# Side chains at the interface of a minibinder and an Anaerolinea DUF2442 protein

The target, a DUF2442 domain-containing protein from Anaerolinea (possibly one domain of it): MSTLVNEIQQARAQSVRITEDMLVVELTDGRVISVPLAWYPRLWYGSESERAHFEIIGEGEYIHWPELDEDLSVSGILKGRRSLENPESLKKWLAKRQK

The starting binder, 94 residues long: QRIREYNQRNRGNREALLRLLRYLRYRAREAAEEAPDDEEINELLEEVEEFEESFESDINSEELKKNFSKYTRQFFELLQRFKRFERKVDARSQ

This is the structural model for those sequences.
């Protein structure tokens, strides 16, 4: 019981890749997490190059996409957390990108 | 060889966080300049500046190395507060 919770709390990304429709995170302990990309609309609407431009920070605890201004917690991904960005904020962000 | 790669990666993580923190401060200063009487953004800017100063002074210390996850979590919380502020401002405009 405590081992499972401990593994979620200590989850650290080693690598990240994005397919057409999935966010895939390899953990330092060998697990691989795959979640729908559409859970994170900024990643979903990002270009392939913007999606590929990420930084793994906090010793693997967080992933930052500078061009998309998106930040994900690895433990949050494990817990099934999705983006909570409100529709108006997303709409404005999308409008700013159309230049 | 592996020890050198490990040490270089850990130094890069602290430097990457410092870079992100400086960018957050820059964004918070811009937001505060656009809303100079807004208590929420002014308080956030003060907290970001205090955190940055503390982080910069400790960046090479053993304390920061041992507690890096704590600093990273504090940064992430400040970042999320700023994004919540930014989303509120975006939601108010047409």
């Amino acid at each position: 019981m405590s081992t499972l919770v401990n593994e979620i709390q200590q989850a650290r990304a080693q690598s990240v890749r994005i397919t057409e429709d999935m966010l895939v995170v390899e953990l330092t302990d060998g697990r691989v997490i795959s979640v729908p990309l559409a859970w994170y609309p900024r990643l979903w609407y990002g270009s392939e190059s913007e999606r590929a431009h990420f930084e793994i920070i906090g010793e693997g605890e967080y992933i930052h996409w500078p061009e998309l201004d998106e930040d994900l917690s690895v433990s949050g991904i494990l817990k099934g957390r999705r983006s909570l960005e409100n529709p108006e904020s997303l709409k404005k962000w999308l409008a700013k990108r159309q230049k | 060889q592996r020890i050198r790669e490990y040490n270089q990666r850990n130094r890069g993580n602290r430097e990457a966080l410092l870079r992100l923190l400086r960018y957050l401060r820059y964004r918070a200063r811009e937001a505060a300049e656009e809303a100079p009487d807004d208590e929420e953004i002014n308080e956030l800017l003060e907290e970001v500046e205090e955190f940055e100063e503390s982080f910069e002074s400790d960046i090479n210390s053993e304390e920061l190395k041992k507690n890096f996850s704590k600093y990273t979590r504090q940064f992430f919380e400040l970042l999320q507060r700023f994004k919540r502020f930014e989303r509120k401002v975006d939601a108010r405009s047409q």

The site centred on target strands bearing Ile57, Tyr62 and His64 alongside the acidic Glu55, Asp69 and Asp71. It extended to a loop at Leu84 to Asn86 and a helix carrying Ser89 and Lys92. The binder met it with its first and third helices.

All structures and binding outcomes here were computed, not measured. Each design was compared with the parent, meaning the best design up to that point.

## The third helix along the target's strands

With Phe76Leu included, the binder was predicted to underperform the parent. Binder Phe76, in the third helix, had rested against target Tyr62 and Asp71. The variant could not be placed reliably on the target, but leucine is smaller and lacks a flat ring, so it probably covered this surface less well.

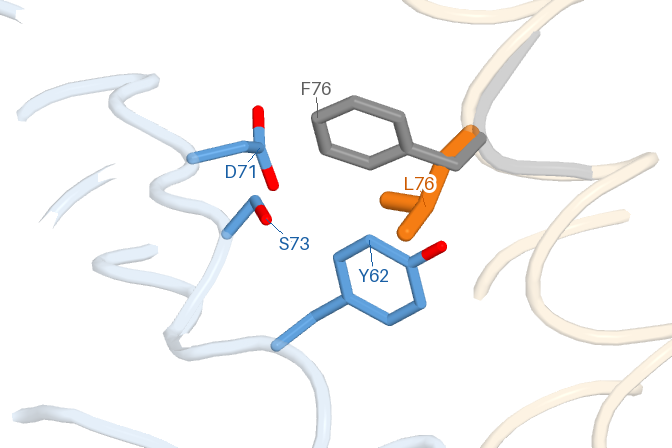
Phe76Leu, laid onto the earlier design's pose, by target Tyr62, Asp71 and Ser73, with the old side chain gray, the new one orange and target residues blue. Here and below, any dashes link polar atoms that lie close in one sampled model; the text counts only contacts that most of the models share.

In terms of predicted binding, Thr72Tyr was a step backward from the parent. Binder Thr72 had sat against target Gly58 and Tyr62, and the variant's pose was uncertain. Glycine lets a partner come close to its backbone, so there may have been too little room for a tyrosine ring.

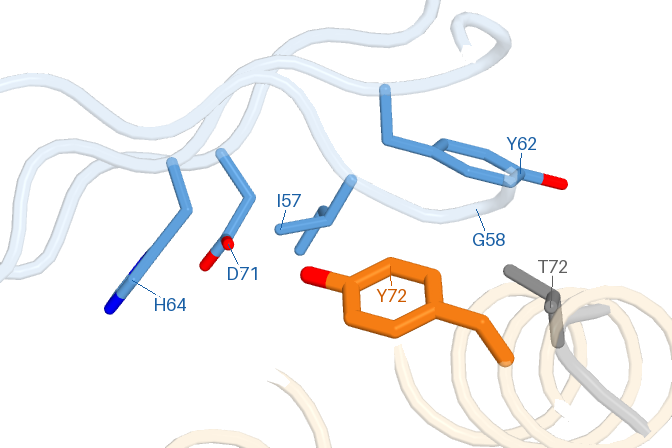
Thr72Tyr with target Ile57, Gly58, Tyr62, His64 and Asp71.

When Lys83Arg was made, binding was expected to be poorer. Binder Lys83, further along the helix, had formed salt bridges with target Asp69 and Asp71 and a hydrogen bond to the Asp69 backbone. No dependable pose emerged with arginine. Since the charge was retained, the fit of lysine's compact amino group may have mattered too.

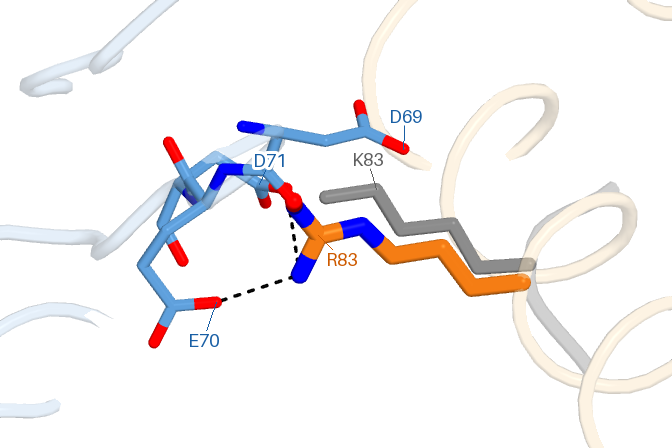
Lys83Arg with target Asp69, Glu70 and Asp71.

The Lys83Tyr variant was predicted to bind less strongly than the parent. Its placement was also unresolved. Tyrosine can donate a hydrogen bond, but its neutral, rigid ring was unlikely to replace an amino group held between two carboxylates.

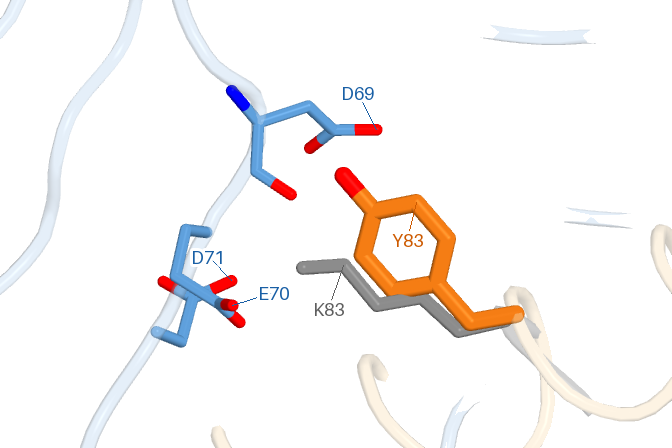
Lys83Tyr, laid onto the earlier design's pose, by target Asp69, Glu70 and Asp71.

Where Arg73Lys was made, predicted affinity was roughly preserved. Binder Arg73 had leaned on target Tyr62, and lysine offered a similarly long, positive side chain. The variant had no trustworthy pose, so whether that contact survived was unknown. The starting design remained the parent.

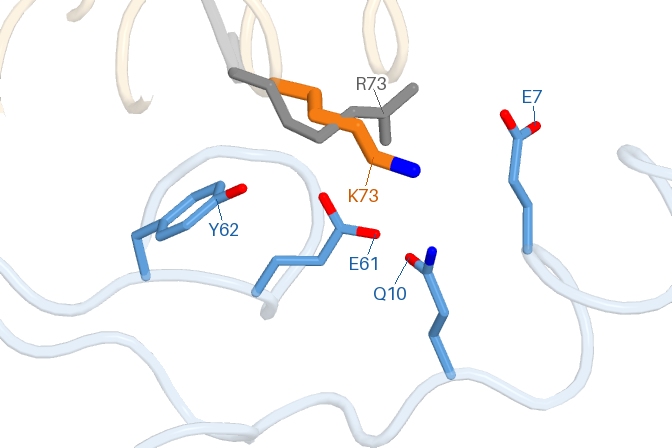
Arg73Lys with target Glu7, Gln10, Glu61 and Tyr62.

## The loop around target Leu84

With Arg87Trp, the binder was predicted to outbind the parent by a wide margin. Binder Arg87, late in the third helix, had lain against target Glu85 and Ser89. Tryptophan kept those contacts, reached Leu84 and added a backbone hydrogen bond with Asn86. Its broad indole ring plausibly buried nonpolar surface that arginine had left exposed.

Elsewhere, binder Ser69 and Asp90 gained hydrogen bonds to target Arg12 and Ser89 respectively, while binder Leu20 lost contact with target Ile57. This design became the parent, and Trp87 was carried forward.

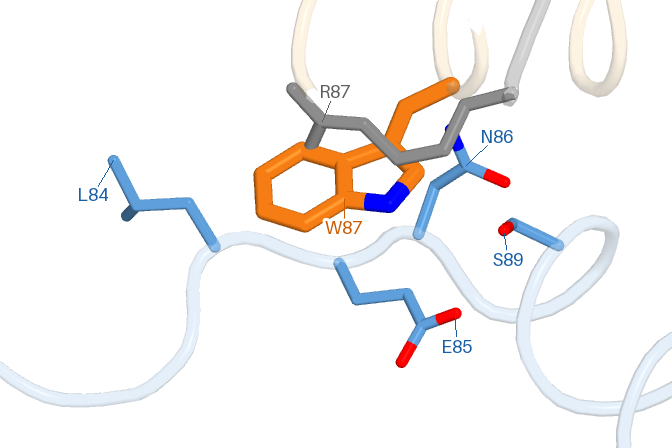
Arg87Trp with target Leu84, Glu85, Asn86 and Ser89.

## Around target Asp69 and Asp71

For computed binding, Arg27Glu was a large step backward. Binder Arg27, in the first helix, had formed a salt bridge with target Asp69. The variant could not be positioned with confidence, but reversing the charge would be expected to turn that attraction into repulsion.

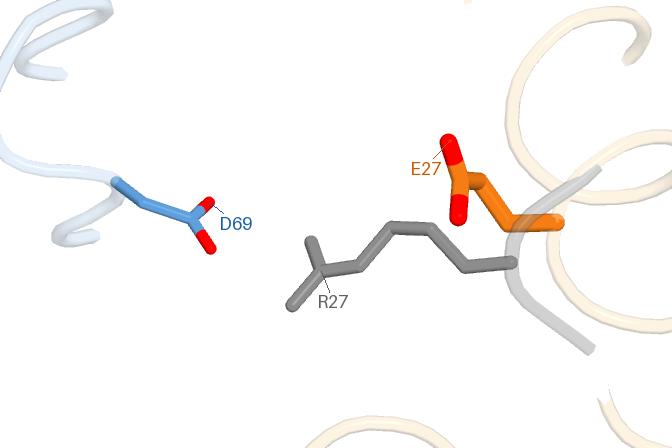
Arg27Glu with target Asp69.

When Phe76Leu was made in the Trp87 parent, binding was likely to be much poorer. Here the binder's phenylalanine had touched target Leu72 and Ser73 as well as Tyr62 and Asp71. Leucine again yielded no settled pose, and the improved loop contact evidently could not make up for losing the ring.

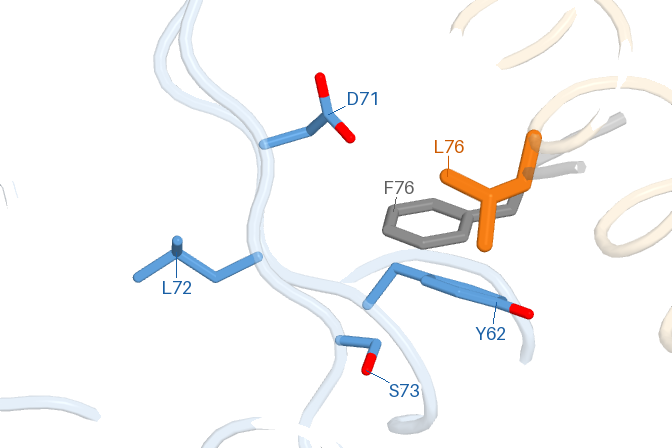
Phe76Leu with target Tyr62, Asp71, Leu72 and Ser73.

The Leu79Met variant was modelled as binding less strongly than the parent. Binder Leu79, in the third helix between Phe76 and Lys83, had packed against target Asp71, which methionine only grazed. The hydrogen bond from binder Ser69 to target Arg12 also disappeared. Leucine's compact, branched shape seemed to suit this spot better than a flexible chain.

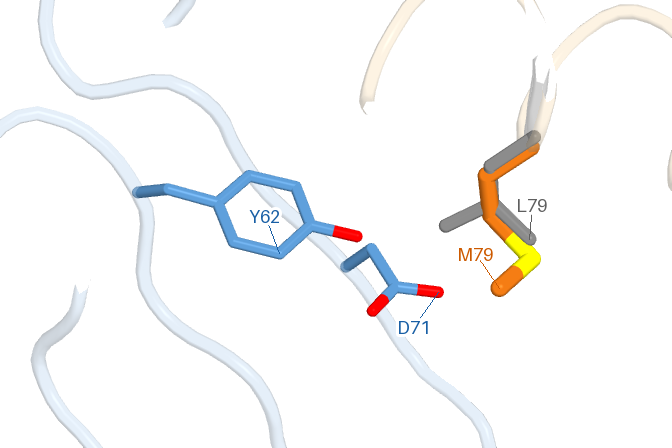
Leu79Met with target Tyr62 and Asp71.

Where Arg27Lys was made, predicted affinity fell sharply. The binder's salt bridge to target Asp69 was lost, and lysine found no lasting partner on the target. Positive charge alone was therefore insufficient. Arginine's longer reach and forked guanidinium group probably allowed the pairing.

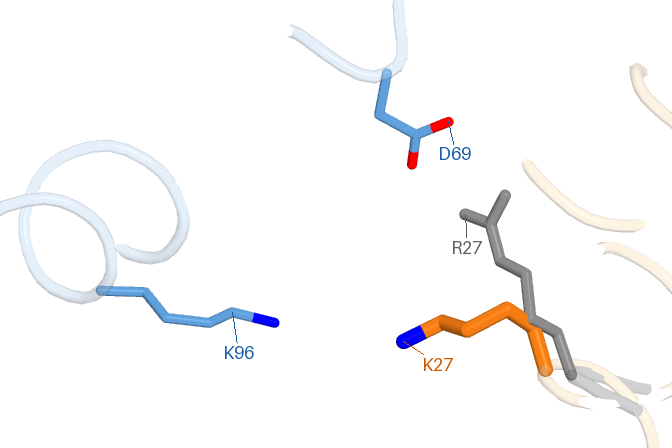
Arg27Lys with target Asp69 and Lys96.

## The rim of the site

With Ser69Gln included, the binder was expected to underperform the parent. Binder Ser69, early in the third helix, had hydrogen-bonded to target Arg12. Glutamine lay against target Glu61 instead, and binder Phe76 lost touch with target Leu72. The longer side chain may have nudged the helix out of its preferred seating.

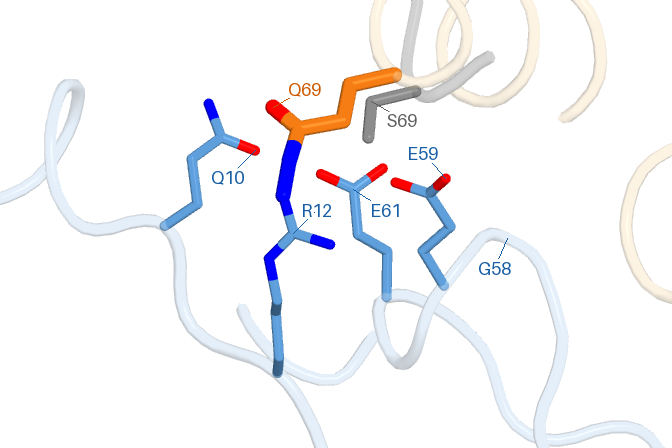
Ser69Gln with target Gln10, Arg12, Gly58, Glu59 and Glu61.

In predicted binding, Arg19Tyr was a setback. Binder Arg19, in the first helix, had formed a salt bridge with target Glu55, whereas tyrosine made no persistent contact. Binder Phe68 also lost target Gly58, and binder Ser69 lost its bond to target Arg12. Removing the charge pair was the simplest explanation.

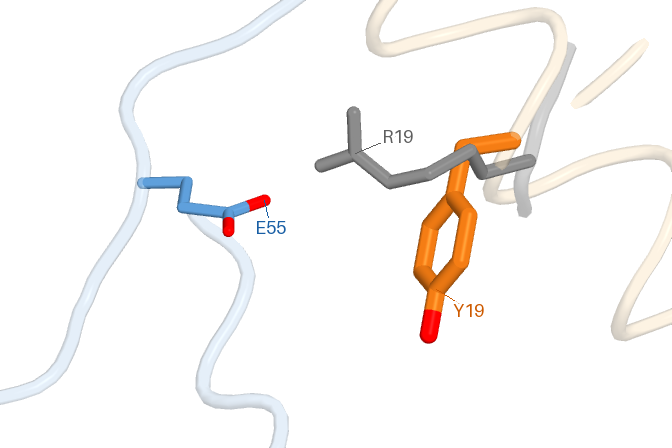
Arg19Tyr with target Glu55.

When Gln94His was made, binding was expected to be weaker. Gln94, at the binder's C-terminus, had touched target Glu88, and histidine held no stable contact. Further away, binder Leu20 regained target Ile57 while binder Phe68 lost target Gly58. These small, opposing shifts did not clearly explain the result.

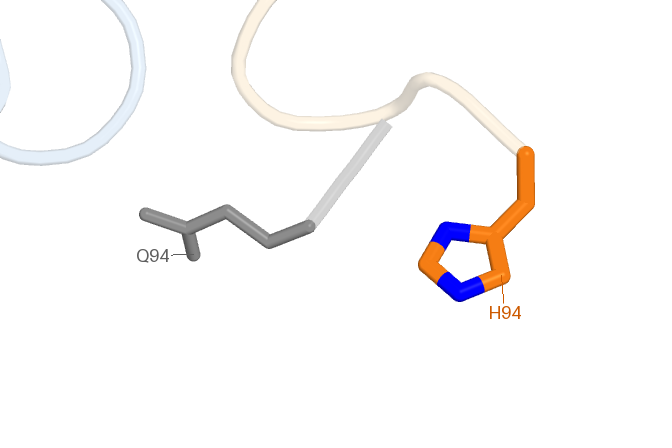
Gln94His, with the old binder laid onto the new pose and no target residue close enough to be drawn.

## Target Leu84 and Asn86

The Trp87Asn variant was predicted to bind far less strongly than the parent. Asparagine kept the binder's backbone hydrogen bond with target Asn86 and added bonds to that residue and the Leu84 backbone. It gave up tryptophan's packing against Leu84, Glu85 and Ser89, however. Exposed polar groups can bond to water just as readily, so the new bonds probably repaid little of the lost burial.

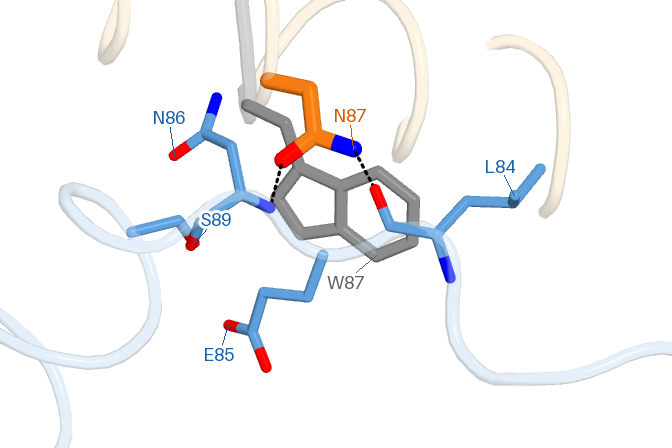
Trp87Asn with target Leu84, Glu85, Asn86 and Ser89.

## The strand surface around target Tyr62

Where Leu79Trp was made, computed affinity dropped steeply. Binder Leu79 had fitted against target Asp71, and with tryptophan no reliable pose was found. The indole may have crowded the neighbouring salt bridges. Together with the methionine result, this suggested a space closely matched to leucine.

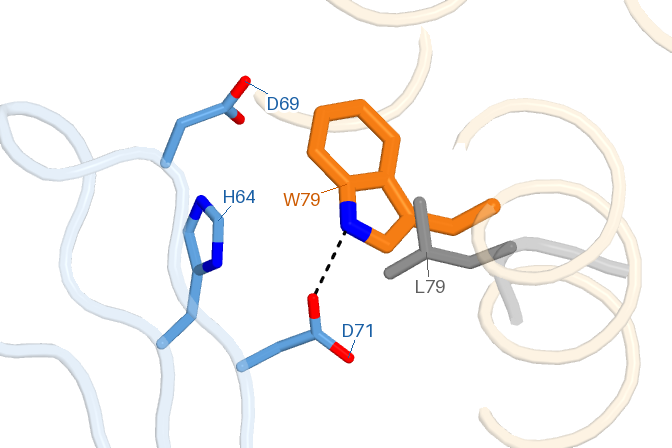
Leu79Trp with target His64, Asp69 and Asp71.

With Phe75Trp, the binder was predicted to far outbind the parent. Binder Phe75, in the third helix, had made no consistent contact with the target, but tryptophan reached both Ile57 and Tyr62. Binder Leu20 also regained target Ile57, while binder Ser69 lost its bond to target Arg12. The larger ring appeared to fill a gap over a hydrophobic patch. This design became the parent, carrying both Trp75 and Trp87.

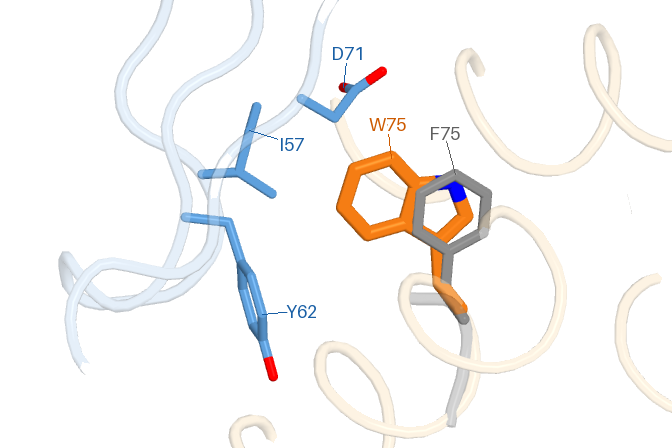
Phe75Trp with target Ile57, Tyr62 and Asp71.

In terms of predicted binding, Lys83Tyr was a major step back from this parent. Binder Lys83 had still bridged target Asp69 and Asp71 and bonded to the Asp69 backbone. Tyrosine once more left the pose undetermined, suggesting that added packing elsewhere had not made this charged anchor dispensable.

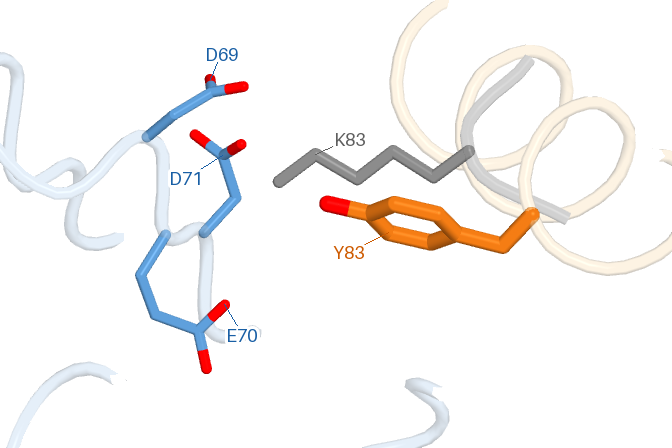
Lys83Tyr with target Asp69, Glu70 and Asp71.

When Phe76His was made, binding was likely to be much poorer. Of binder Phe76's contacts with target Tyr62, Asp71, Leu72 and Ser73, histidine retained only Tyr62. A new salt bridge from binder Arg73 to target Glu61 did not compensate. As leucine had also fallen short, the position seemed to need a ring that was both large and nonpolar.

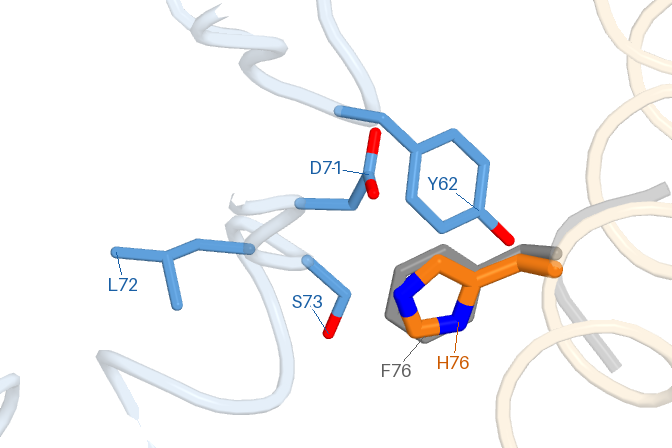
Phe76His with target Tyr62, Asp71, Leu72 and Ser73.

## What the target asks of a binder

The best design overall was Phe75Trp/Arg87Trp, with a confidently modelled interface and far better predicted binding than the start.

Its sequence: QRIREYNQRNRGNREALLRLLRYLRYRAREAAEEAPDDEEINELLEEVEEFEESFESDINSEELKKNFSKYTRQWFELLQRFKRFEWKVDARSQ

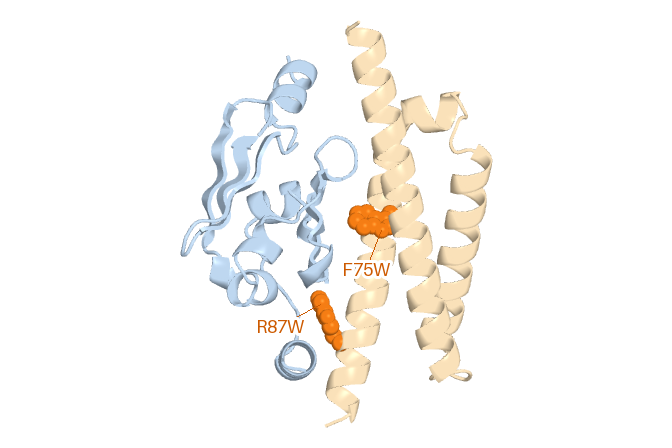
The whole final complex, with the target pale blue, the binder pale orange and the side chains that differ from the start as orange spheres.

The predictions favored large aromatic side chains where nonpolar target surface lay within reach: binder Trp75 over target Ile57 and Tyr62, Phe76 across Tyr62 and Asp71 to Ser73, and Trp87 against Leu84, Glu85 and Ser89. Smaller or more polar residues did worse at these positions, even when they added hydrogen bonds.

They also favored specific cations facing the target's acids: binder Arg19 for Glu55, Arg27 for Asp69, and Lys83 between Asp69 and Asp71. Arginine and lysine were not interchangeable at 27 or 83, and only position 73 tolerated the swap.

Extra bulk was disfavored at binder Thr72 and Leu79, as were methionine at 79, glutamine in place of Ser69 and histidine in place of Gln94. Overall, the predictions favored keeping the charge pairs and close-fitting residues intact, and adding ring surface only where it reached uncovered hydrophobic side chains.